# A nanobody against a helix and strand of a NIPSNAP protein

The site on this NIPSNAP domain-containing protein posed a mixed chemical problem. A helix presented alanines and a leucine among charged glutamates, while a nearby strand offered both side chains and backbone. A binder had to cover the nonpolar surface without leaving buried polar groups unpaired.

The structures and binding effects described here are model predictions, and experiments might show otherwise.

Target sequence: MLVEQRTYWLKPGSVSTFLSLYEAEGLAIQAGALGRLLGYYFSETGDLNRVIQLWGFDSFEDRTRRKAILSGNPQWKSFVGRAGSMIERQSTELLTPAPFSPVS

Starting nanobody (VHH): DVQLVESGGGLVQAGGSLRLSCAASGFTGPAGWNYWGRQAPGKGREWVSGISLRPDYTAYAKSVKGRFTISRDNAKNTLYLQMNNLKPEDTALYYCARYVRDGYVRLYWGQGTQVTVSS

Co-folded model of the target and the binder:
Amino acid sequence: MLVEQRTYWLKPGSVSTFLSLYEAEGLAIQAGALGRLLGYYFSETGDLNRVIQLWGFDSFEDRTRRKAILSGNPQWKSFVGRAGSMIERQSTELLTPAPFSPVS
Amino acid sequence: DVQLVESGGGLVQAGGSLRLSCAASGFTGPAGWNYWGRQAPGKGREWVSGISLRPDYTAYAKSVKGRFTISRDNAKNTLYLQMNNLKPEDTALYYCARYVRDGYVRLYWGQGTQVTVSS
């Protein structure tokens, strides 16, 4: 399994608003396309105002296919257009689960 | 076994109203968010509305905002969609969805209930 970690640095004070909007609208659309949400977190310490998402895929090819489904969805594009103003910076990392990971 | 069973669909004239229900069974623990979606003939799935467990935060697609109202009865484990001022373009198979947490989060969808709006 391939794991993608996505990190958003949100504008100060917008974490609760972003999570509420995402849960109401974006989550169903994104998870419907990408399939496996392994975890969704927000920072308690360190660099504040971060959300961190973990997504699971069978392979690079599976990720490519599912990402194309998501990016082609007009409702996803609309959501990103509205929610994106709260995102100041983002990053993505691809990870391999260790054998003892709860999901591997 | 988990199940989502929609009901309340039917044939209605434009300008009319319907109330859809979605009964959930077999799920462990309370659902955080519940959703309504629809699929018109020859078209892709469309997200329609969502509601949080608490506080009752709701969201609607632009095409239905002001006409549709989502609600839930946690004691009955039932989700509702009140549809007012229905239009022919609202004709679709309506289904509810809920996240299942089983090692990871995934959507589980009901089979749907047909709504047909005649002009």
């Amino acid at each position: 399994m391939l794991v993608e970690q996505r990190t958003y640095w949100l504008k100060p004070g917008s974490v609760s608003t972003f999570l509420s909007l995402y849960e109401a609208e974006g989550l169903a659309i994104q998870a419907g396309a990408l399939g496996r949400l392994l975890g969704y977190y927000f920072s308690e310490t360190g660099d504040l105002n971060r959300v961190i998402q973990l997504w699971g895929f069978d392979s690079f090819e599976d990720r490519t296919r599912r990402k194309a489904i998501l990016s082609g969805n007009p409702q996803w594009k609309s959501f990103v257009g509205r929610a994106g103003s709260m995102i100041e910076r983002q990053s993505t990392e691809l990870l391999t689960p260790a054998p003892f990971s709860p999901v591997s | 076994d988990v199940q989502l069973v929609e009901s309340g669909g039917g044939l209605v004239q434009a300008g009319g109203s319907l109330r859809l229900s979605c009964a959930a069974s077999g799920f462990t623990g309370p659902a955080g968010w519940n959703y309504w979606g629809r699929q018109a003939p020859g078209k892709g799935r469309e997200w329609v509305s969502g509601i949080s467990l608490r506080p009752d935060y709701t969201a609607y697609a632009k095409s239905v905002k002001g006409r549709f109202t989502i609600s839930r009865d946690n004691a009955k484990n039932t989700l509702y969609l009140q549809m007012n001022n229905l239009k022919p373009e609202d004709t679709a198979l309506y289904y509810c969805a809920r996240y299942v947490r089983d090692g990871y989060v995934r959507l589980y969808w009901g089979q749907g209930t047909q709504v047909t709006v005649s002009s």

Numbering is sequential along each chain and follows no antibody scheme. Each variant was made from the best nanobody so far, called the incumbent.

## The helix face and its flanks

A59K replaced a CDR2 alanine that grazed target Ala24 and Glu25. It neither helped nor hurt predicted binding. The lysine packed against Ala24 but lay near the like charge of target Arg82, and binder Tyr57 lost its packing, so gains and costs may have cancelled.

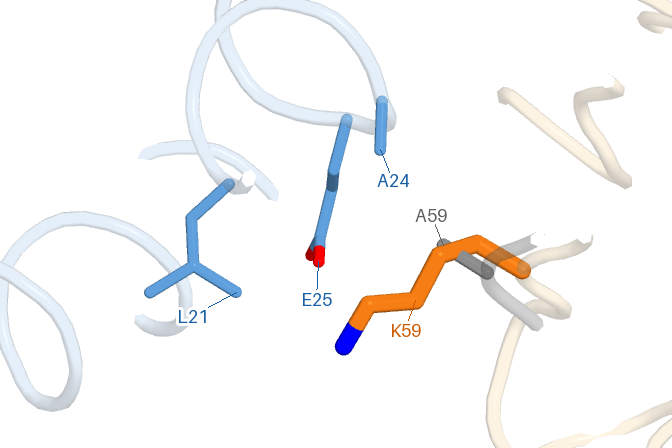
A59K near target Leu21, Ala24 and Glu25, with the old side chain gray, the new one orange and target residues blue. In every panel, a dashed line is a polar contact in that particular model; a bond that most other predictions lack is treated as absent in the text.

Y57S+Y104A removed two rings, one lying on target Ser20 and Ala24, the other on target Arg36 and Leu38. This variant was predicted to bind far less strongly. It could not be placed reliably, plausibly because packing at both helix and strand had been stripped away.

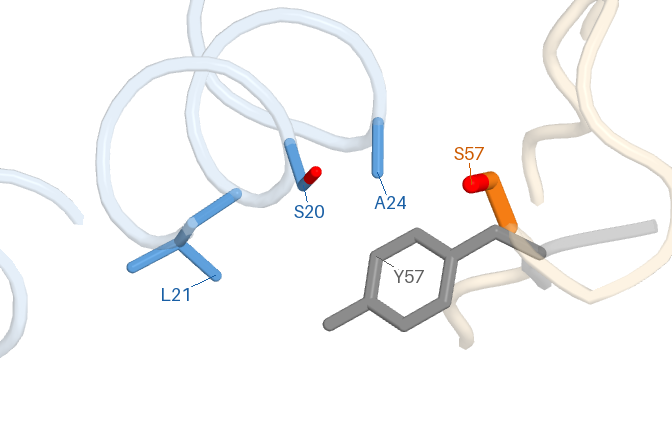
Y57S, overlaid on the incumbent's pose, with target Ser20, Leu21 and Ala24.

Y99W+V105M altered CDR3, where Tyr99 touched target Leu27 and hydrogen-bonded to the backbone of Leu27 and Ala28, while Val105 packed and paired backbones with target Leu37. The variant was predicted to preserve affinity. Trp99 traded the hydrogen bonds for contact with target Ala31; Met105 kept only the backbone bond.

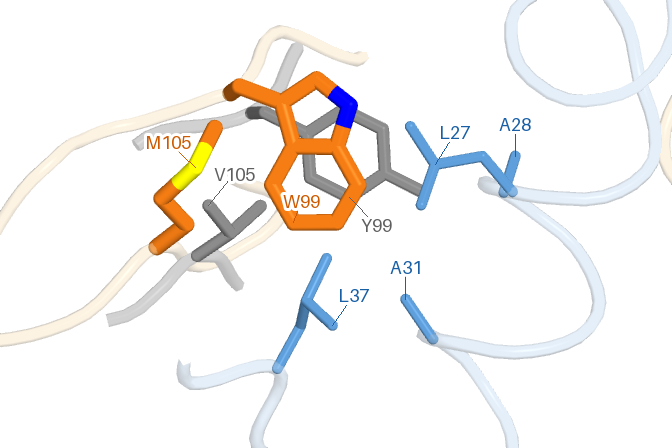
Y99W+V105M with target Leu27, Ala28, Ala31 and Leu37.

G32D+Y35F changed a CDR1 glycine without steady contacts and a tyrosine that bonded to the backbone of target Glu23 and covered Ala24 and Ala28. Per the model, recognition was probably severely impaired. No dependable pose emerged; either the missing hydroxyl or lost glycine flexibility could have been responsible.

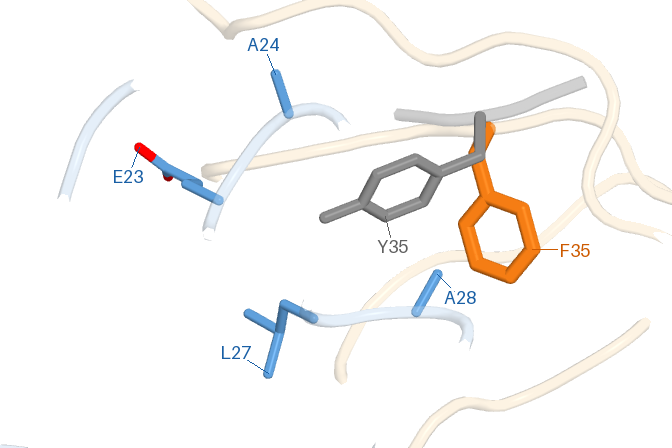
Y35F with target Glu23, Ala24, Leu27 and Ala28.

Y35M+G50Y replaced the same tyrosine and a CDR2 glycine that skimmed target Ala24. The pair badly hurt predicted binding and left the pose uncertain. Methionine cannot donate the tyrosine's hydrogen bond, and a ring at binder position 50 may have crowded the helix.

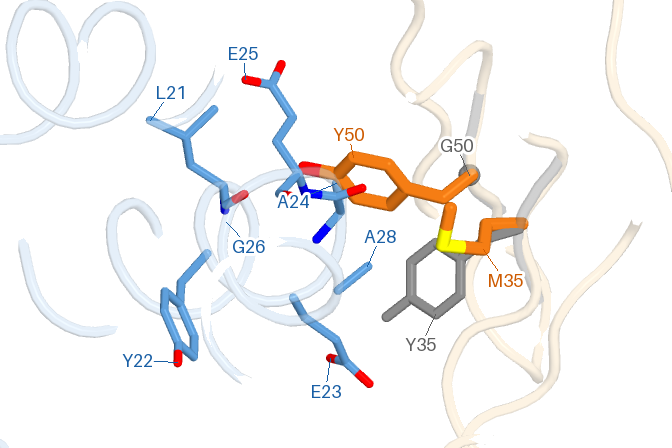
Y35M+G50Y, overlaid on the incumbent's pose, with target Glu23, Ala24, Glu25 and Ala28.

## The rim of the interface

R106L replaced a CDR3 arginine that only brushed target Gly35. The resulting binder was expected to bind with about unchanged strength. Leucine settled against target Arg36, a gain perhaps offset by binder Tyr57 leaving target Ala24.

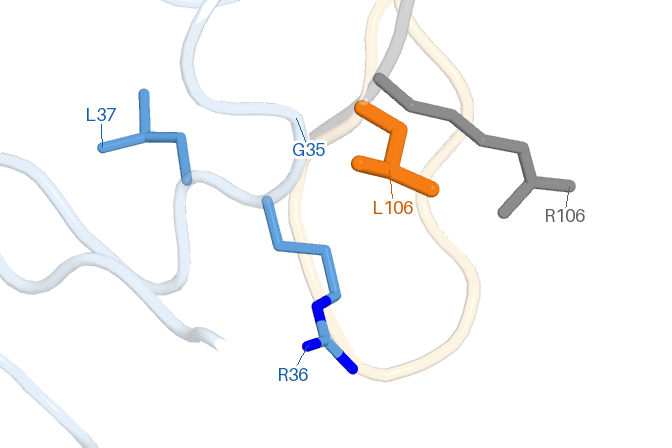
R106L with target Gly35, Arg36 and Leu37.

R106D reversed the charge of that same peripheral residue and was predicted to preserve affinity. Aspartate found no steady partner, suggesting that charge mattered little here. Binder Trp33 lost its hydrogen bond to target Glu23, and binder Tyr57 its Ala24 contact, without evident cost.

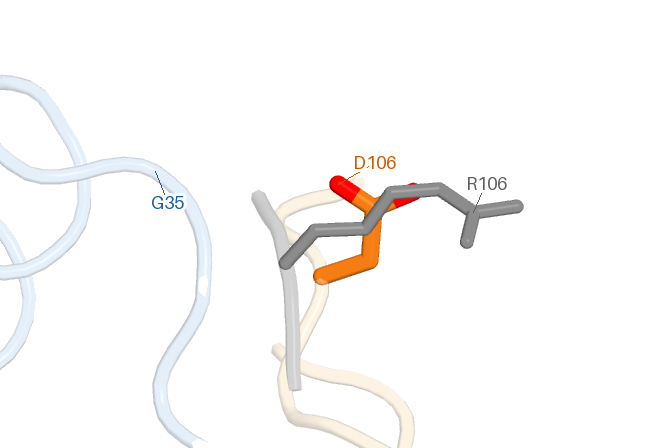
R106D with target Gly35.

G103W enlarged a CDR3 glycine that scarcely reached target Val103. Per the model, recognition probably stayed intact. The indole rested on target Pro102, but binder Tyr57 lost its helix contacts, possibly an even trade.

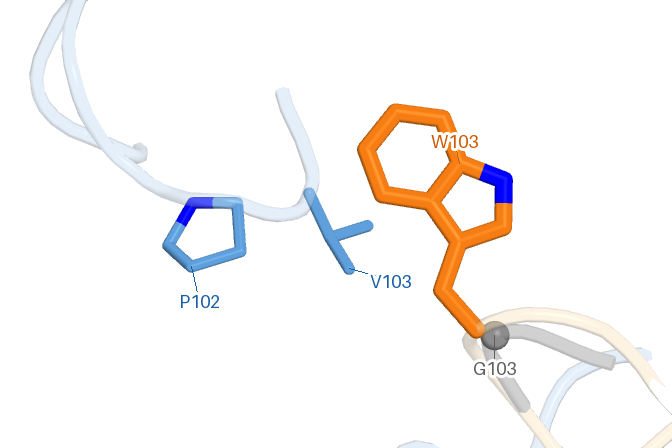
G103W with target Pro102 and Val103.

N34M+Y57R changed a CDR1 asparagine with no steady contact and the CDR2 tyrosine lying on target Ser20 and Ala24. The pair greatly helped predicted binding, and the variant became the incumbent. Arg57 packed against Ser20 and hydrogen-bonded to its backbone, a role suited to a long, flexible donor. Met34 made no steady contact but may have supported its loop, so the credit could not be divided.

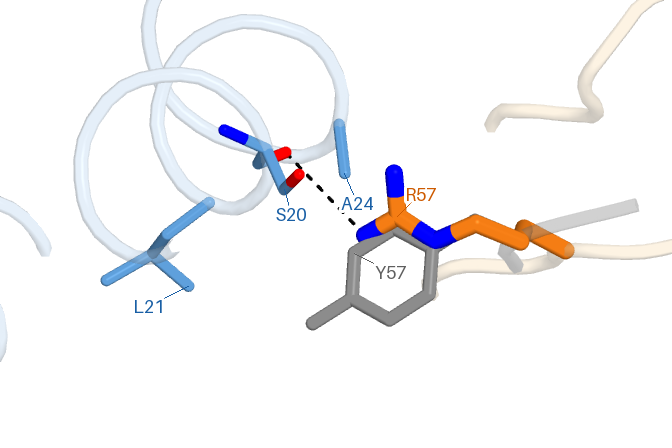
Y57R with target Ser20, Leu21 and Ala24.

## The aromatic contacts at strand and helix

Y104N+V105Y replaced the tyrosine on target Arg36 and Leu38 and the valine paired with target Leu37. So altered, the binder was predicted to bind far less strongly. Its placement was unresolved, though asparagine would likely cover less of those long side chains than a ring.

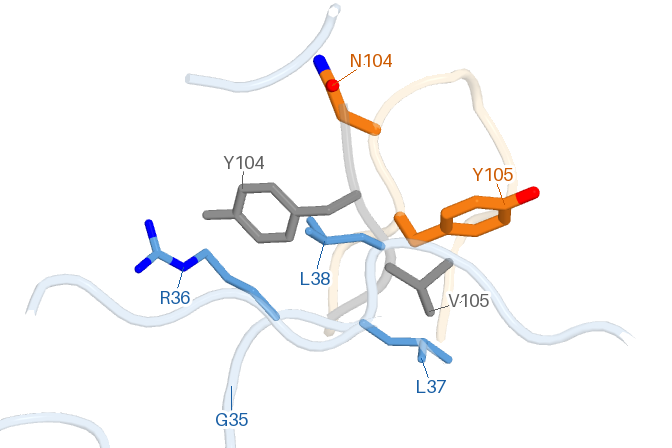
Y104N+V105Y, overlaid on the incumbent's pose, with target Gly35, Arg36, Leu37 and Leu38.

W33Y replaced the CDR1 indole that hydrogen-bonded to target Glu23 and lay across Glu23 and Ala24. Compared with the incumbent, it was predicted to reduce affinity sharply. No reliable pose was found; in this background, the smaller ring apparently could not stand in for tryptophan.

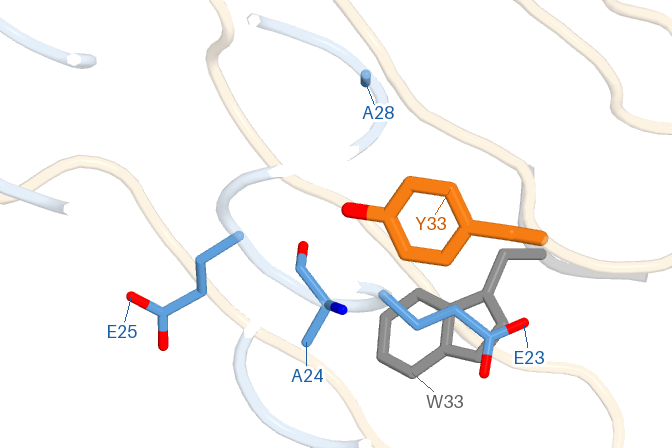
W33Y, overlaid on the incumbent's pose, with target Glu23, Ala24, Glu25 and Ala28.

Y99L removed a tyrosine that touched target Leu27 and bonded to the backbone of Ala28. Per the model, it probably enhanced recognition, and it was carried forward. Leucine kept only the Leu27 contact. As with tryptophan earlier, the hydrogen bond seemed dispensable, and a compact aliphatic group may have fitted the target's leucine better.

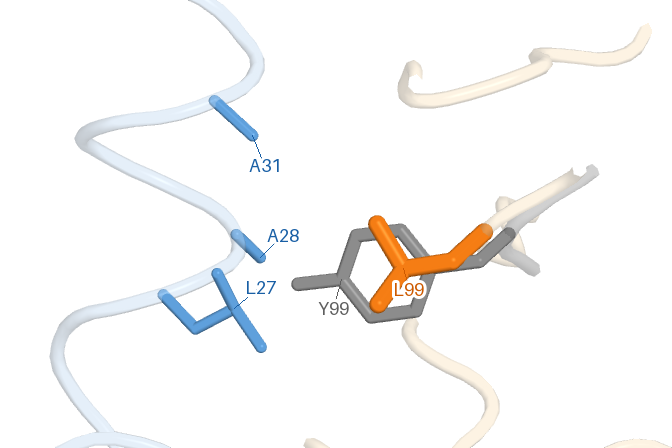
Y99L with target Leu27, Ala28 and Ala31.

W33Y+L107I changed the indole on target Glu23 and Ala24 and a CDR3 leucine on target Ala28. The pair severely hurt predicted binding. Tyr33 bonded to the Ala24 backbone and covered Ala24 and Ala28, while Ile107 moved to target Ala31. Binder Tyr35 lost its bond to the Glu23 backbone, a plausible part of the cost.

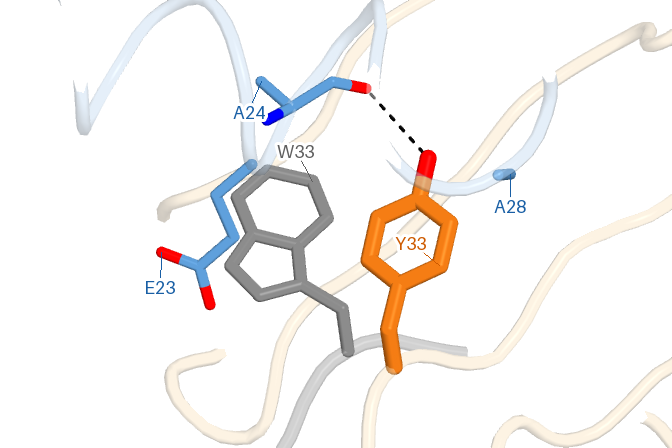
W33Y with target Glu23, Ala24 and Ala28.

## Loop residues and backbone partners

P55G+G103L replaced a CDR2 proline without steady contacts and the glycine beside target Val103. The binder was predicted to bind more strongly and became the incumbent. Gly55 had no steady partner and Leu103 merely brushed target Pro102 and Val103, so contacts did not explain the gain.

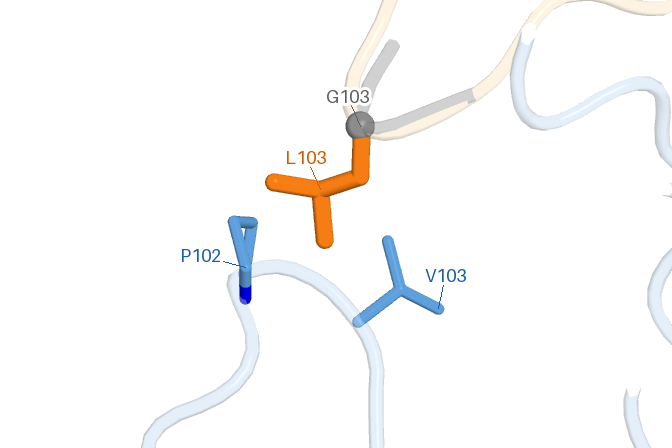
G103L with target Pro102 and Val103.

Y35F+R106D removed the hydroxyl bonded to the backbone of target Glu23 and reversed the charge near target Gly35. It was predicted to reduce affinity greatly. Phe35 still covered target Ala28, and binder Leu103 gained packing with target Val103. Because R106D alone had been neutral earlier, the lost hydrogen bond was the likelier cause.

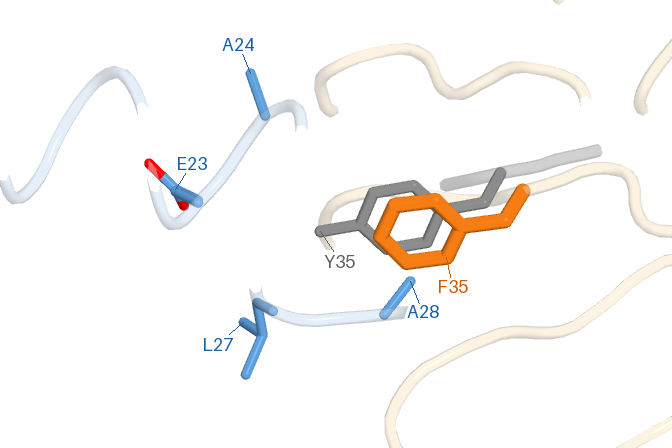
Y35F with target Glu23, Ala24, Leu27 and Ala28.

W33Y+V105I changed the indole bonded to target Glu23 and the valine on target Leu37. Per the model, recognition probably remained intact. Tyr33 lost the hydrogen bond but stayed on target Glu23 and Ala24, and Ile105 retained both Leu37 interactions. Tyrosine's cost thus seemed to depend on context, perhaps on whether binder Tyr35 kept its bond, as it did here.

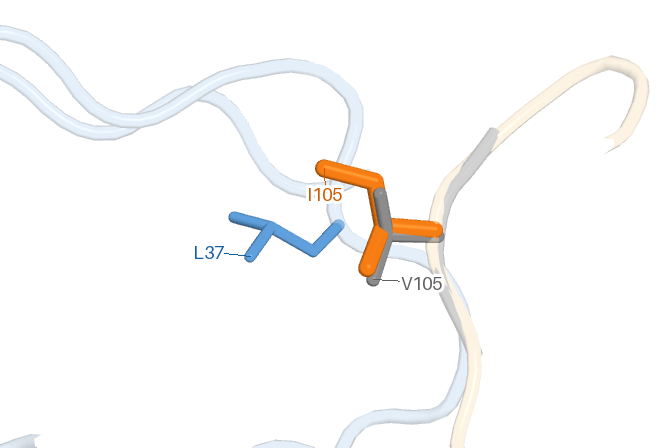
V105I with target Leu37.

## CDR3 along the strand

V105Y+R106V replaced the residues paired with target Leu37 and grazing target Gly35. The combination neither helped nor hurt predicted binding. Contacts were unchanged, consistent with a backbone bond that tolerates varied side chains. This cast suspicion on Y104N in the earlier Y104N+V105Y.

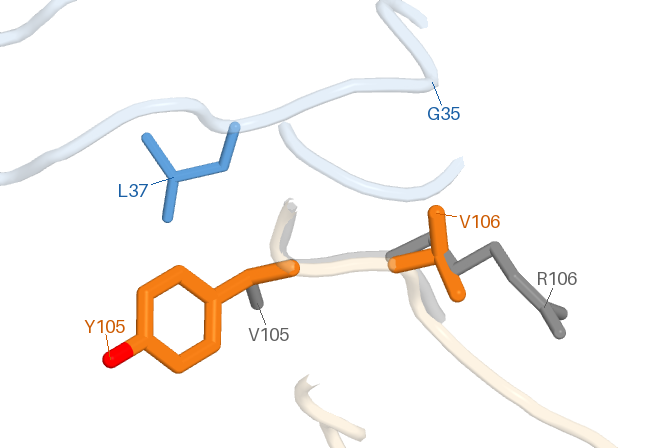
V105Y+R106V with target Gly35 and Leu37.

R57F+Y104P replaced the arginine, by now only skimming target Ser20, and the tyrosine on target Arg36 and Leu38. The binder was expected to bind less strongly. Phe57 had no steady contact and Pro104 kept only Arg36. Binder Leu103 gained contacts with target Leu38, Pro102 and Val103, apparently too little to compensate.

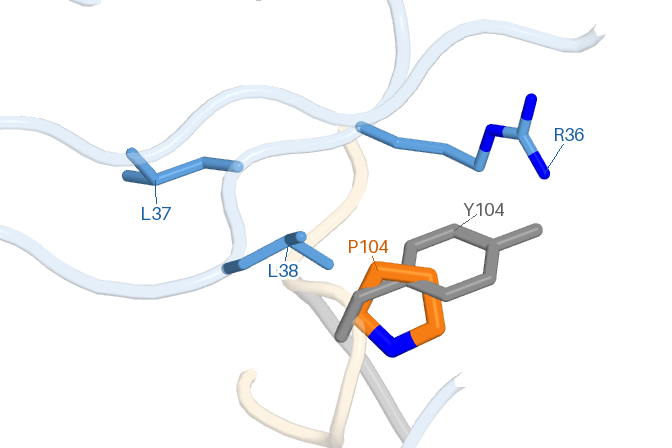
Y104P with target Arg36, Leu37 and Leu38.

Y104F+L107I altered that same tyrosine and the leucine on target Ala28 and Gly32. It was predicted to reduce affinity. Phe104 retained both packing partners, whereas Ile107 exchanged target Gly32 for Ala31. Isoleucine's branching may have suited the helix less well, though a role for the lost hydroxyl could not be excluded.

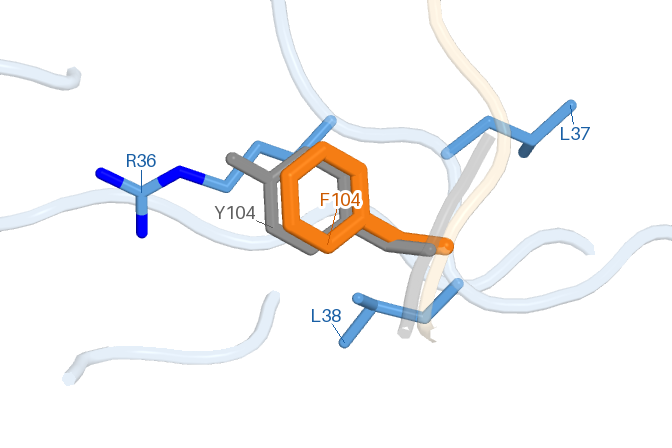
Y104F with target Arg36, Leu37 and Leu38.

## The interface as a whole

The best design carried N34M+P55G+Y57R+Y99L+G103L. Its interface was modelled with confidence, and its predicted binding was far better than that of the starting nanobody.

Final sequence: DVQLVESGGGLVQAGGSLRLSCAASGFTGPAGWMYWGRQAPGKGREWVSGISLRGDRTAYAKSVKGRFTISRDNAKNTLYLQMNNLKPEDTALYYCARLVRDLYVRLYWGQGTQVTVSS

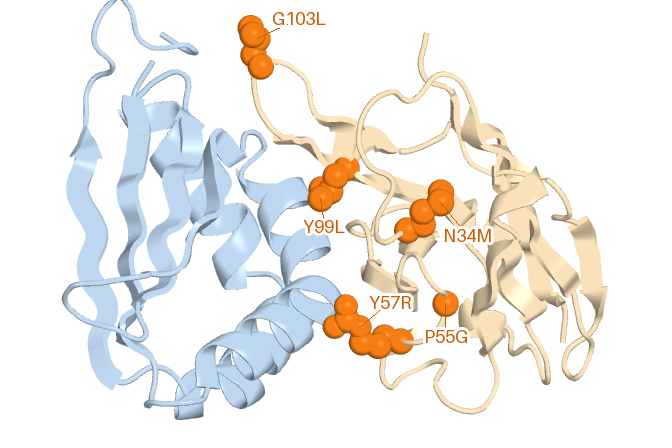
The final complex, with the target pale blue, the binder pale orange and side chains that differ from the start as orange spheres.

At the helix, the predictions favored binder Tyr35, with a hydroxyl for the backbone of target Glu23, and Trp33, which tyrosine matched in only one setting. Leucines at binder positions 99 and 107 suited the nonpolar patch of target Leu27, Ala28 and Gly32. Binder Ala59 lay on target Ala24 and Glu25, while framework Trp47, never varied, met target Glu25, Ile29 and Gln75.

At the strand, they favored binder Tyr104 across target Arg36 and Leu38, and a backbone bond from position 105 to target Leu37, which survived with valine, isoleucine, methionine or tyrosine. Binder position 106 was permissive. Met34 with Arg57, and Gly55 with Leu103, were favored as pairs in the binder.

The predictions argued against removing the Tyr35 hydroxyl, shrinking Trp33 or Tyr104, and placing isoleucine at 107, although of these only the Trp33 substitution was examined alone.